# Fitting a nanobody to TATA-box-binding protein

The starting design is a 126-residue nanobody whose long CDR3 loop lies across strands and neighbouring loops of its target, a TATA-box-binding protein from the TACK group of archaea.

Target sequence: MPQTKPIVSIENVVASASVDQRMDLNEITRKFADVEYHPDQFPGLVFRIKSPKTATLIFSSGKMVCTGAKSETMSRKAVKLVVQQLRKGGIKVKRCSCNYSEYCSLN

Starting design: EVQLVESGGGLVQPGGSLRLSCAASGRLSSNSVMAWYRQAPGKGRELVAGISYGGSTDYADSVKGRFTISRDNAKNTLYLQMNSLRPEDTAVYYCAALQNAGGLGLKVSLLALLYWGQGTLVTVSS

A model of the two together, with the target as the first chain:
Amino acid sequence: MPQTKPIVSIENVVASASVDQRMDLNEITRKFADVEYHPDQFPGLVFRIKSPKTATLIFSSGKMVCTGAKSETMSRKAVKLVVQQLRKGGIKVKRCSCNYSEYCSLN
Amino acid sequence: EVQLVESGGGLVQPGGSLRLSCAASGRLSSNSVMAWYRQAPGKGRELVAGISYGGSTDYADSVKGRFTISRDNAKNTLYLQMNSLRPEDTAVYYCAALQNAGGLGLKVSLLALLYWGQGTLVTVSS
């Protein structure tokens, strides 16, 4: 049987956002158990969540990049969840400003 | 959900060879990244080698020229050919994957791996 047509849903599931503030990555590392921050290797912090299972890279500039999601919609949901978890953990996260991202609409 | 199962570990003499395999189940996209990490007793986990779906590779300096990472995308399987083994290579070796790296490059993707196997022990000793 010929299988010449894959499902063509090639989407860039990497989503980016900015919170337009400086982020203290060391504070985040102290307050959250599931994060990895190795500035000698990479300037960003890796914040993982289980549902959707994703990794969000968070930079001191306030830029955030989410990877591992199956769709752009799920990437956007994942970033919103990361911001919510940061706030619940006591990290001040102001209103987002998105230059090429649609999901940074938190007040 | 991706599941990873390693095999091929064992006891080998210095200078010997082993080939590790990692069978992946579940969906890995054409943007997926797979890797081998290792953890020696009392040490942190370190990257051994990573490979993109398209075959680009990245190796730790300590294994360059001795280890070769490869993947068979049709079988959804990752391999590590380990030659000229040294006692320092003794560790638990872990298969890891990012099911969809999007537009991220290989080096950054290797920092964001989401799925891990149980590990397979490699002991290099006389």

Residues are numbered sequentially along each chain, not by an antibody scheme. Early in CDR3, Gln99, Asn100 and Leu104 gather around target Thr67 and Gly68. Further along, Val108 and Leu111 rest against target Phe42. The backbones of binder Leu111 and Leu113 hydrogen-bond to target Arg48, while binder Leu114 and Tyr115 meet target Lys53.

Every structure and outcome here is a computed prediction, not a laboratory measurement. Each mutant is made from, and compared with, the best design so far, called the template.

## 1. What does Q99D do?

Prediction: A loss, so the starting design remains the template. Gln99 lies against target Gly68 and hydrogen-bonds to its backbone, whereas the mutant has no reliable placement. Aspartate is shorter, negatively charged and lacks a side-chain hydrogen-bond donor, so it may be unable to keep that contact.

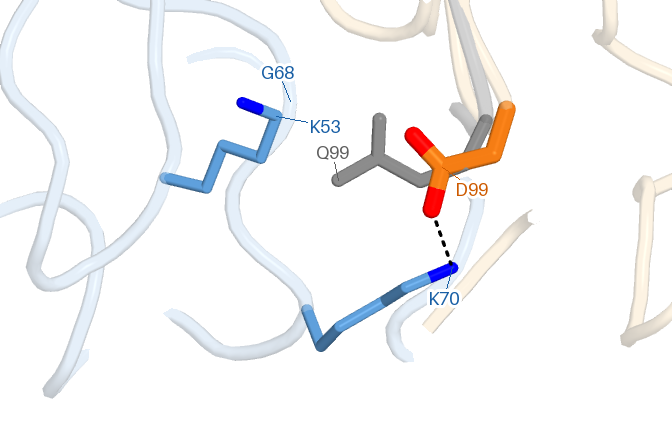
Q99D near target Lys53, Gly68 and Lys70, with the old side chain gray, the new one orange and target residues blue. Each close-up shows one of several predicted models, with close polar atoms joined by dashes; only those that persist from model to model count as bonds in the text.

## 2. How does K107L fare?

Prediction: The loss is large, and the mutation is dropped. Binder Lys107 has no consistent contact with the target, yet with leucine the binding mode becomes uncertain. The contacts do not explain this.

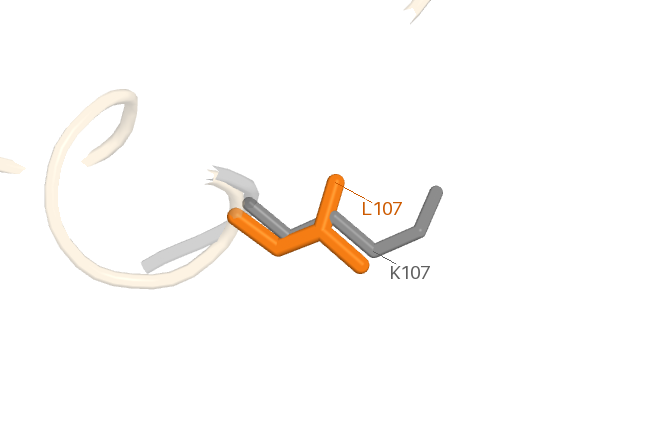
K107L, with no target residue near enough to draw.

## 3. What happens with N100F?

Prediction: A large loss leaves the template unchanged. The backbone of Asn100 hydrogen-bonds to target Thr67 and Gly68. Phenylalanine has the same backbone groups, but the mutant finds no convincing fit, perhaps because the ring crowds this close approach.

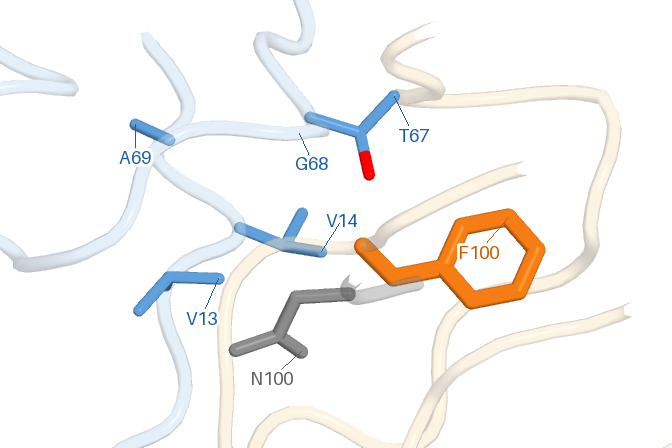
N100F on the template's pose, near target Val14, Thr67 and Gly68.

## 4. How do N100S, G102I and L113Q act together?

Prediction: They bring a large loss, and none is kept. In the template, Asn100 bonds to target Thr67 and Gly68, Gly102 grazes target Asn12 and Val14, and the Leu113 backbone bonds to target Arg48. The mutant cannot be placed with confidence. A branched side chain replacing glycine could strain the loop, but any of the three may be responsible.

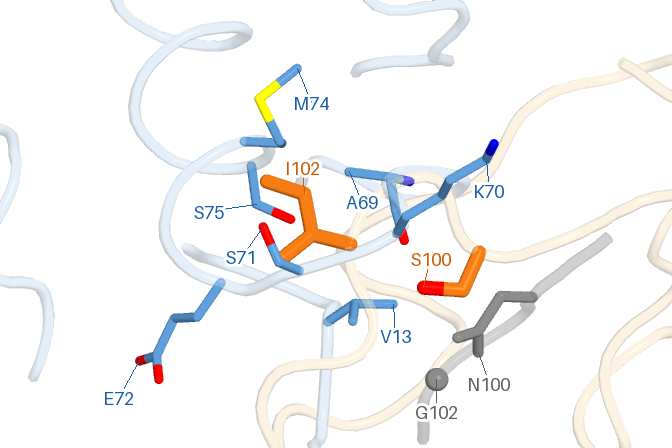
N100S and G102I on the template's pose, near target Val13, Ala69, Lys70 and Glu72.

## 5. What about N100S, L113I and Y115H?

Prediction: This set is a loss and is discarded. It alters two residues that bond to the target through their backbones, along with Tyr115, which leans on target Lys53. No dependable pose emerges. Histidine may cover the lysine's hydrocarbon stem less well, though its effect is not isolated.

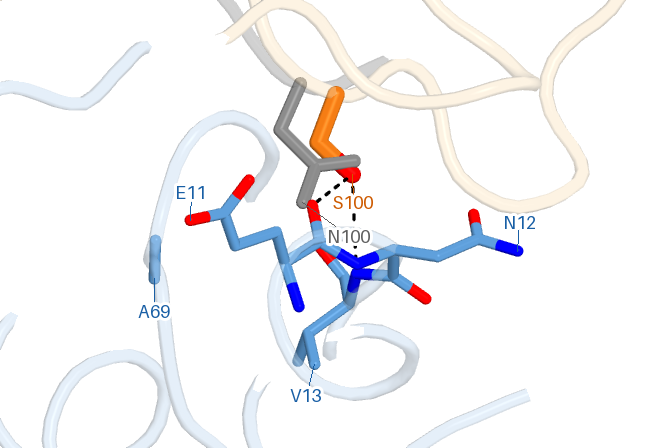
N100S near target Glu11, Asn12, Val13 and Ala69.

## 6. What is the effect of L114F?

Prediction: Leucine stays, because phenylalanine causes a large loss. Leu114 nestles against target Lys53, Thr54 and Ala55, with a backbone hydrogen bond to Lys53. The mutant's position is uncertain, suggesting that a broad, rigid ring fits this spot poorly despite being hydrophobic.

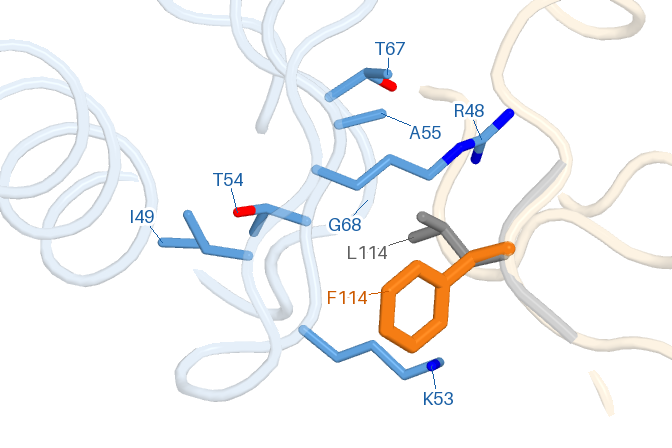
L114F on the template's pose, near target Lys53, Thr54 and Ala55.

## 7. What follows from G105R, L111I and A112I?

Prediction: A large loss follows, and the template stands. Gly105 has no regular target partner, Leu111 contacts target Phe42 and Arg48, and Ala112 brushes target Arg48, Ala55 and Thr67. The mutant has no clear docking arrangement. Isoleucine branches right beside the backbone, so two in a row may distort this stretch, although the arginine could also matter.

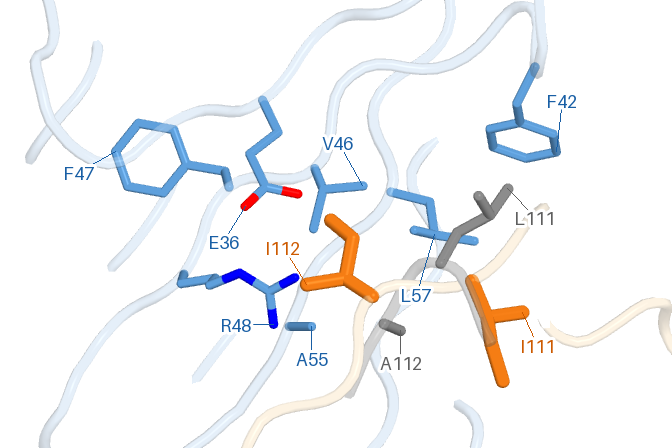
L111I and A112I on the template's pose, near target Phe42, Arg48, Ala55 and Leu57.

## 8. Where do L98G, G102P and L114T lead?

Prediction: To a draw, so the template is retained. The nanobody adopts a different pose, with Pro102 against target Phe42, whereas Gly102 only skimmed target Asn12 and Val14. Gly98 gives up leucine's faint touch on target Thr67 and Gly68, and Thr114 loses the contacts with target Lys53, Thr54 and Ala55. The new arrangement appears to offset what is given up.

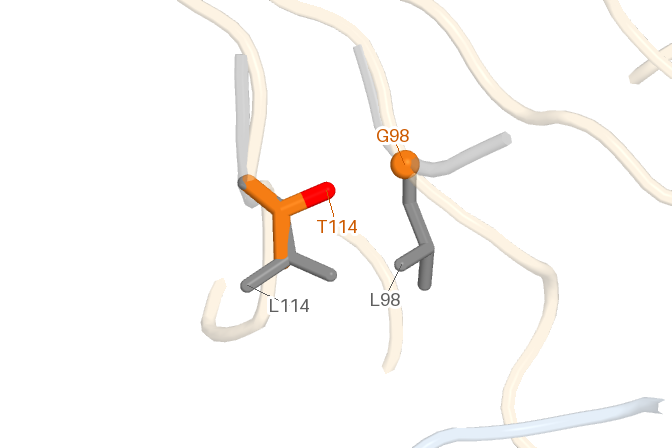
L114T and L98G, with the old binder laid onto the new pose and no target residue near enough to draw.

## 9. What does L111F do?

Prediction: A gain, and this mutant becomes the template. Phe111 keeps the contact with target Phe42 and the backbone bond to Arg48, and also reaches target Gln41. An aromatic ring plausibly covers more of this target loop than leucine can. Elsewhere, binder Asn100 settles against target Gly68, while binder Gln99 loses its hydrogen bond there.

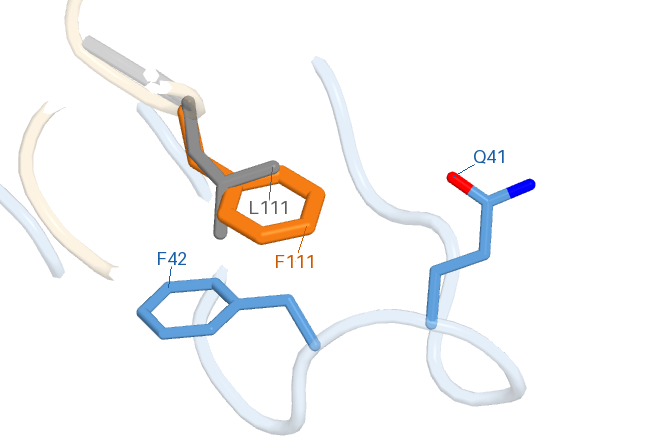
L111F beside target Gln41 and Phe42.

## 10. How does A101I fare?

Prediction: It suffers a large loss and is set aside. Ala101 makes only glancing contact with target Val14 and Thr67, and isoleucine leaves the complex poorly defined. Light contact need not mean spare room: the loop may require a small residue here.

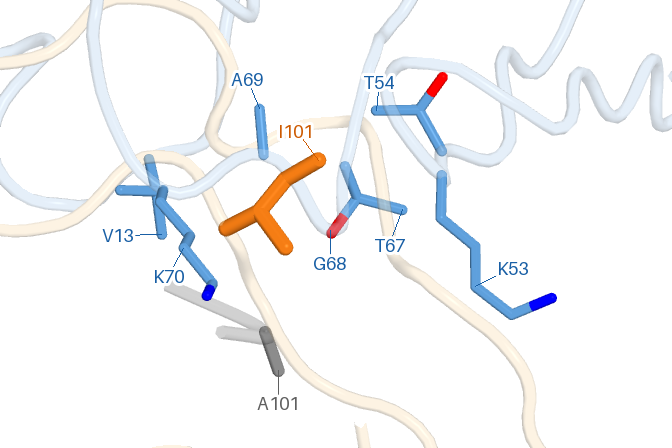
A101I on the template's pose, near target Val13, Thr67 and Gly68.

## 11. What happens with A112I alone?

Prediction: The result is a large loss, so the template keeps alanine. Ala112 sits at the edge of contact with target Arg48, Ala55, Leu57 and Thr67. Although this patch is partly hydrophobic, isoleucine yields no trustworthy pose. Its bulk next to the backbone may be a poor match for the space.

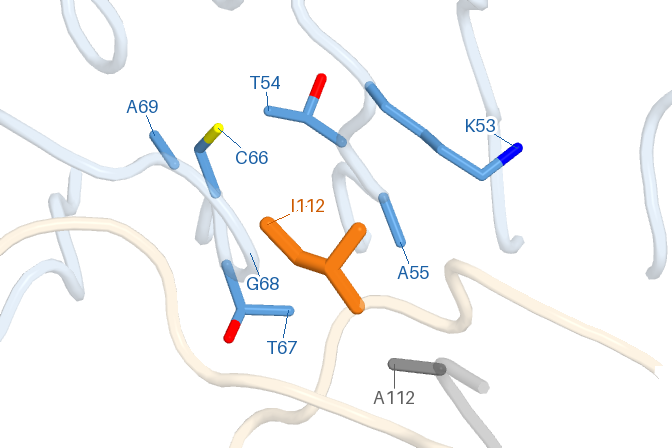
A112I on the template's pose, near target Thr54, Ala55 and Thr67.

## 12. What comes of A101I, V108I and F111Y?

Prediction: Together they give a large loss and are not carried forward. Binder Val108 and Phe111 both touch target Phe42 in the template, but the mutant cannot be reliably positioned. A101I causes a large loss alone and could account for this one, so little can be inferred about the other two.

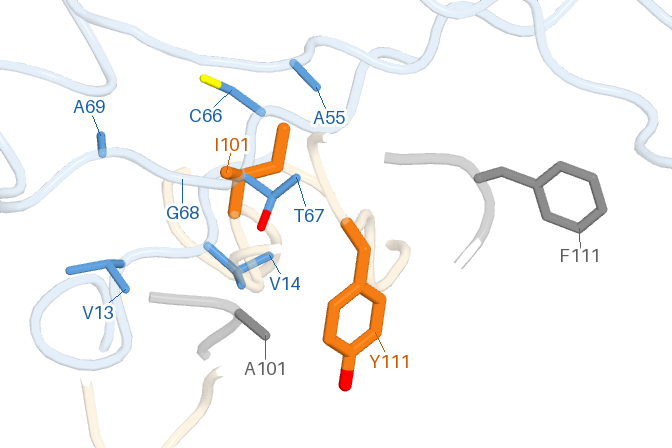
F111Y and A101I on the template's pose, near target Val14, Ala55 and Thr67.

## 13. What comes of G105A, F111Y and A112L?

Prediction: Together they give a gain, and all three enter the template. Where alanine hardly reached, Leu112 lies against target Ala55, Thr56, Leu57 and Thr67. Tyr111 keeps target Phe42 and adds Leu57, giving up Gln41 and the backbone bond to Arg48. Ala105, like the glycine before it, has no lasting contact.

The pose shifts as well: binder Asn100 leaves target Gly68 and gains a backbone bond to Asn12, and binder Leu104 leaves target Thr67. Leucine branches one carbon further out than isoleucine, which may let Leu112 reach the strands without crowding its own backbone. No mutant isolates its share of the gain, however.

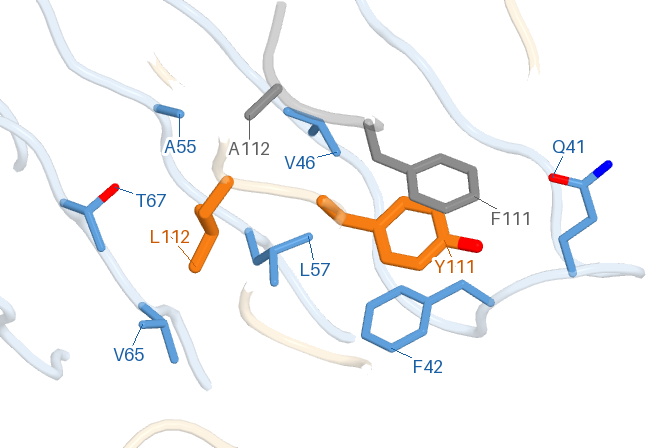
F111Y and A112L near target Phe42, Ala55, Leu57 and Thr67.

## 14. What does L114F do in this template?

Prediction: Again a large loss, and leucine is retained. Leu114 now rests on target Thr54, Ala55 and Gly68, with its backbone still bonded to Lys53. Phenylalanine gives no credible placement in either template, strengthening the inference that space here is limited.

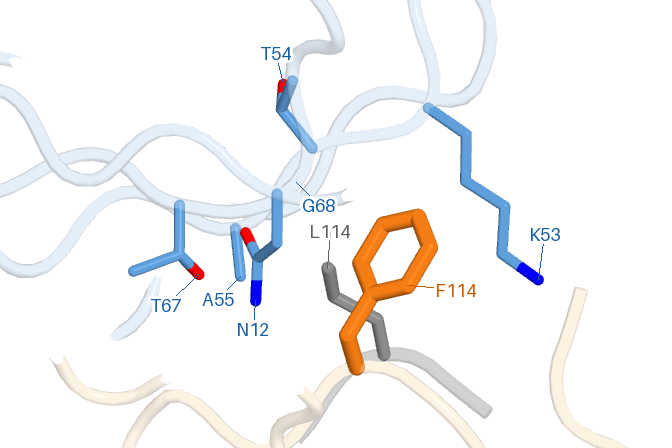
L114F near target Lys53, Thr54, Ala55 and Gly68.

## 15. What is the effect of L112Q?

Prediction: Glutamine brings a large loss and is rejected. Leu112 covers target Ala55, Thr56, Leu57 and Thr67, and without it the pose is unresolved. Glutamine is similar in size but ends in a polar amide, which is probably costly to bury against this largely nonpolar patch.

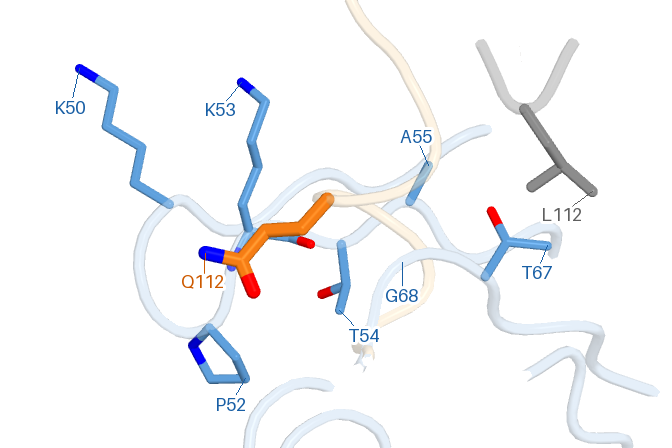
L112Q on the template's pose, near target Thr54, Ala55 and Thr67.

## 16. How do G102P, V108I and L114N act together?

Prediction: The template stays, as the loss is large. Gly102 only brushes target Val14, and Val108 lightly meets target Phe42 and Leu57, while Leu114 is well seated on the target. The mutant's binding mode is in doubt. Making position 114 polar or stiffening the loop with proline could each hurt, but mutant 8 does both and draws level in another pose, so the cause remains open.

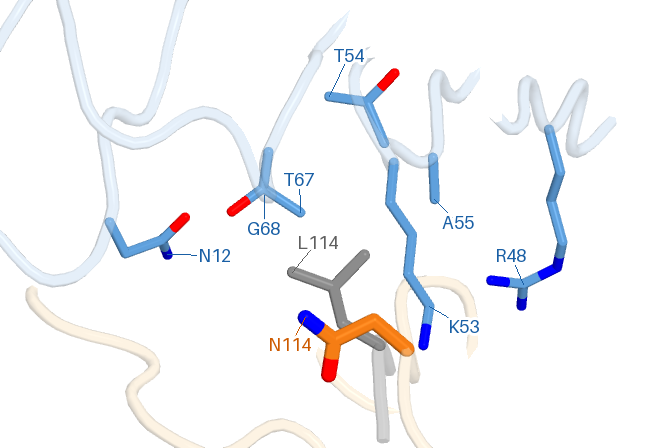
L114N near target Lys53, Thr54, Ala55 and Gly68.

## 17. What happens with S109A?

Prediction: It yields a gain and joins the template. Neither serine nor alanine at binder position 109 holds a contact with the target. The new contacts arise elsewhere: CDR1 residues Arg27 and Ser29 meet target Leu106, and binder Asn100 meets target Cys104. Removing the hydroxyl may adjust the loop's shape, but local contacts offer no explanation.

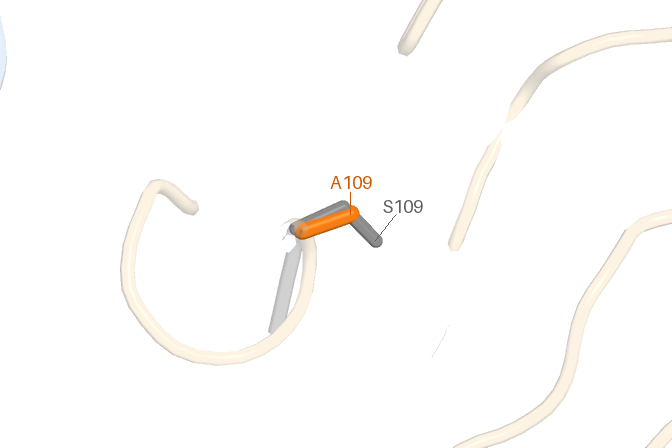
S109A, with no target residue near enough to draw.

## Which design comes out best?

Mutant 17 is the best overall, carrying G105A, S109A, L111Y and A112L. It shows a large predicted gain over the start, though confidence in its modelled interface is only moderate.

Final design: EVQLVESGGGLVQPGGSLRLSCAASGRLSSNSVMAWYRQAPGKGRELVAGISYGGSTDYADSVKGRFTISRDNAKNTLYLQMNSLRPEDTAVYYCAALQNAGGLALKVALYLLLYWGQGTLVTVSS

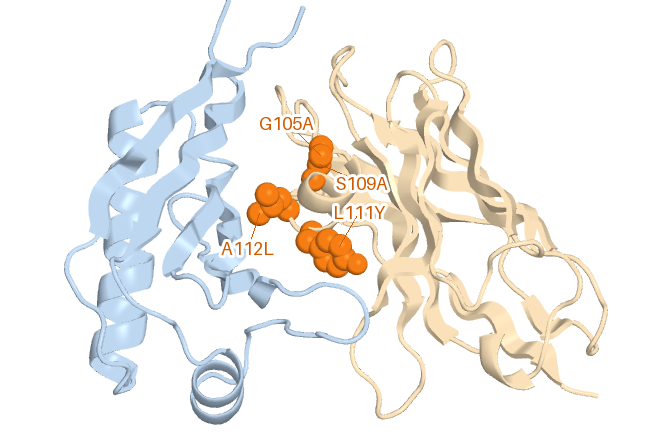
The whole final complex, with the target pale blue, the binder pale orange and side chains that differ from the start as orange spheres.

## What does this target want from a binder?

The predictions favor an interface carried by binder residues 111 to 115. Position 111 suits an aromatic ring against target Phe42 and, in the final design, Leu57. Alongside Tyr111, position 112 suits leucine, which spreads over target Ala55, Thr56, Leu57, Val65 and Thr67. Leucine is also favored at 114, against target Thr54, Thr67 and Gly68. Backbone hydrogen bonds tie this stretch to target Thr67, Arg48 and Lys53, and Tyr115 rests on that lysine.

Around this core, binder Gln99 and Asn100 hydrogen-bond to target Glu11 and Asn12, CDR1 covers target Leu106, and framework Arg45 forms a salt bridge with target Glu36, though it also lies near the like charge of target Arg48. Alanine is favored over serine at binder position 109.

The predictions argue against isoleucine at binder positions 101 and 112, glutamine at 112, phenylalanine at 100 and 114, and aspartate at 99. They also disfavor leucine at 107, so even a loop residue without a target contact cannot be assumed free to change.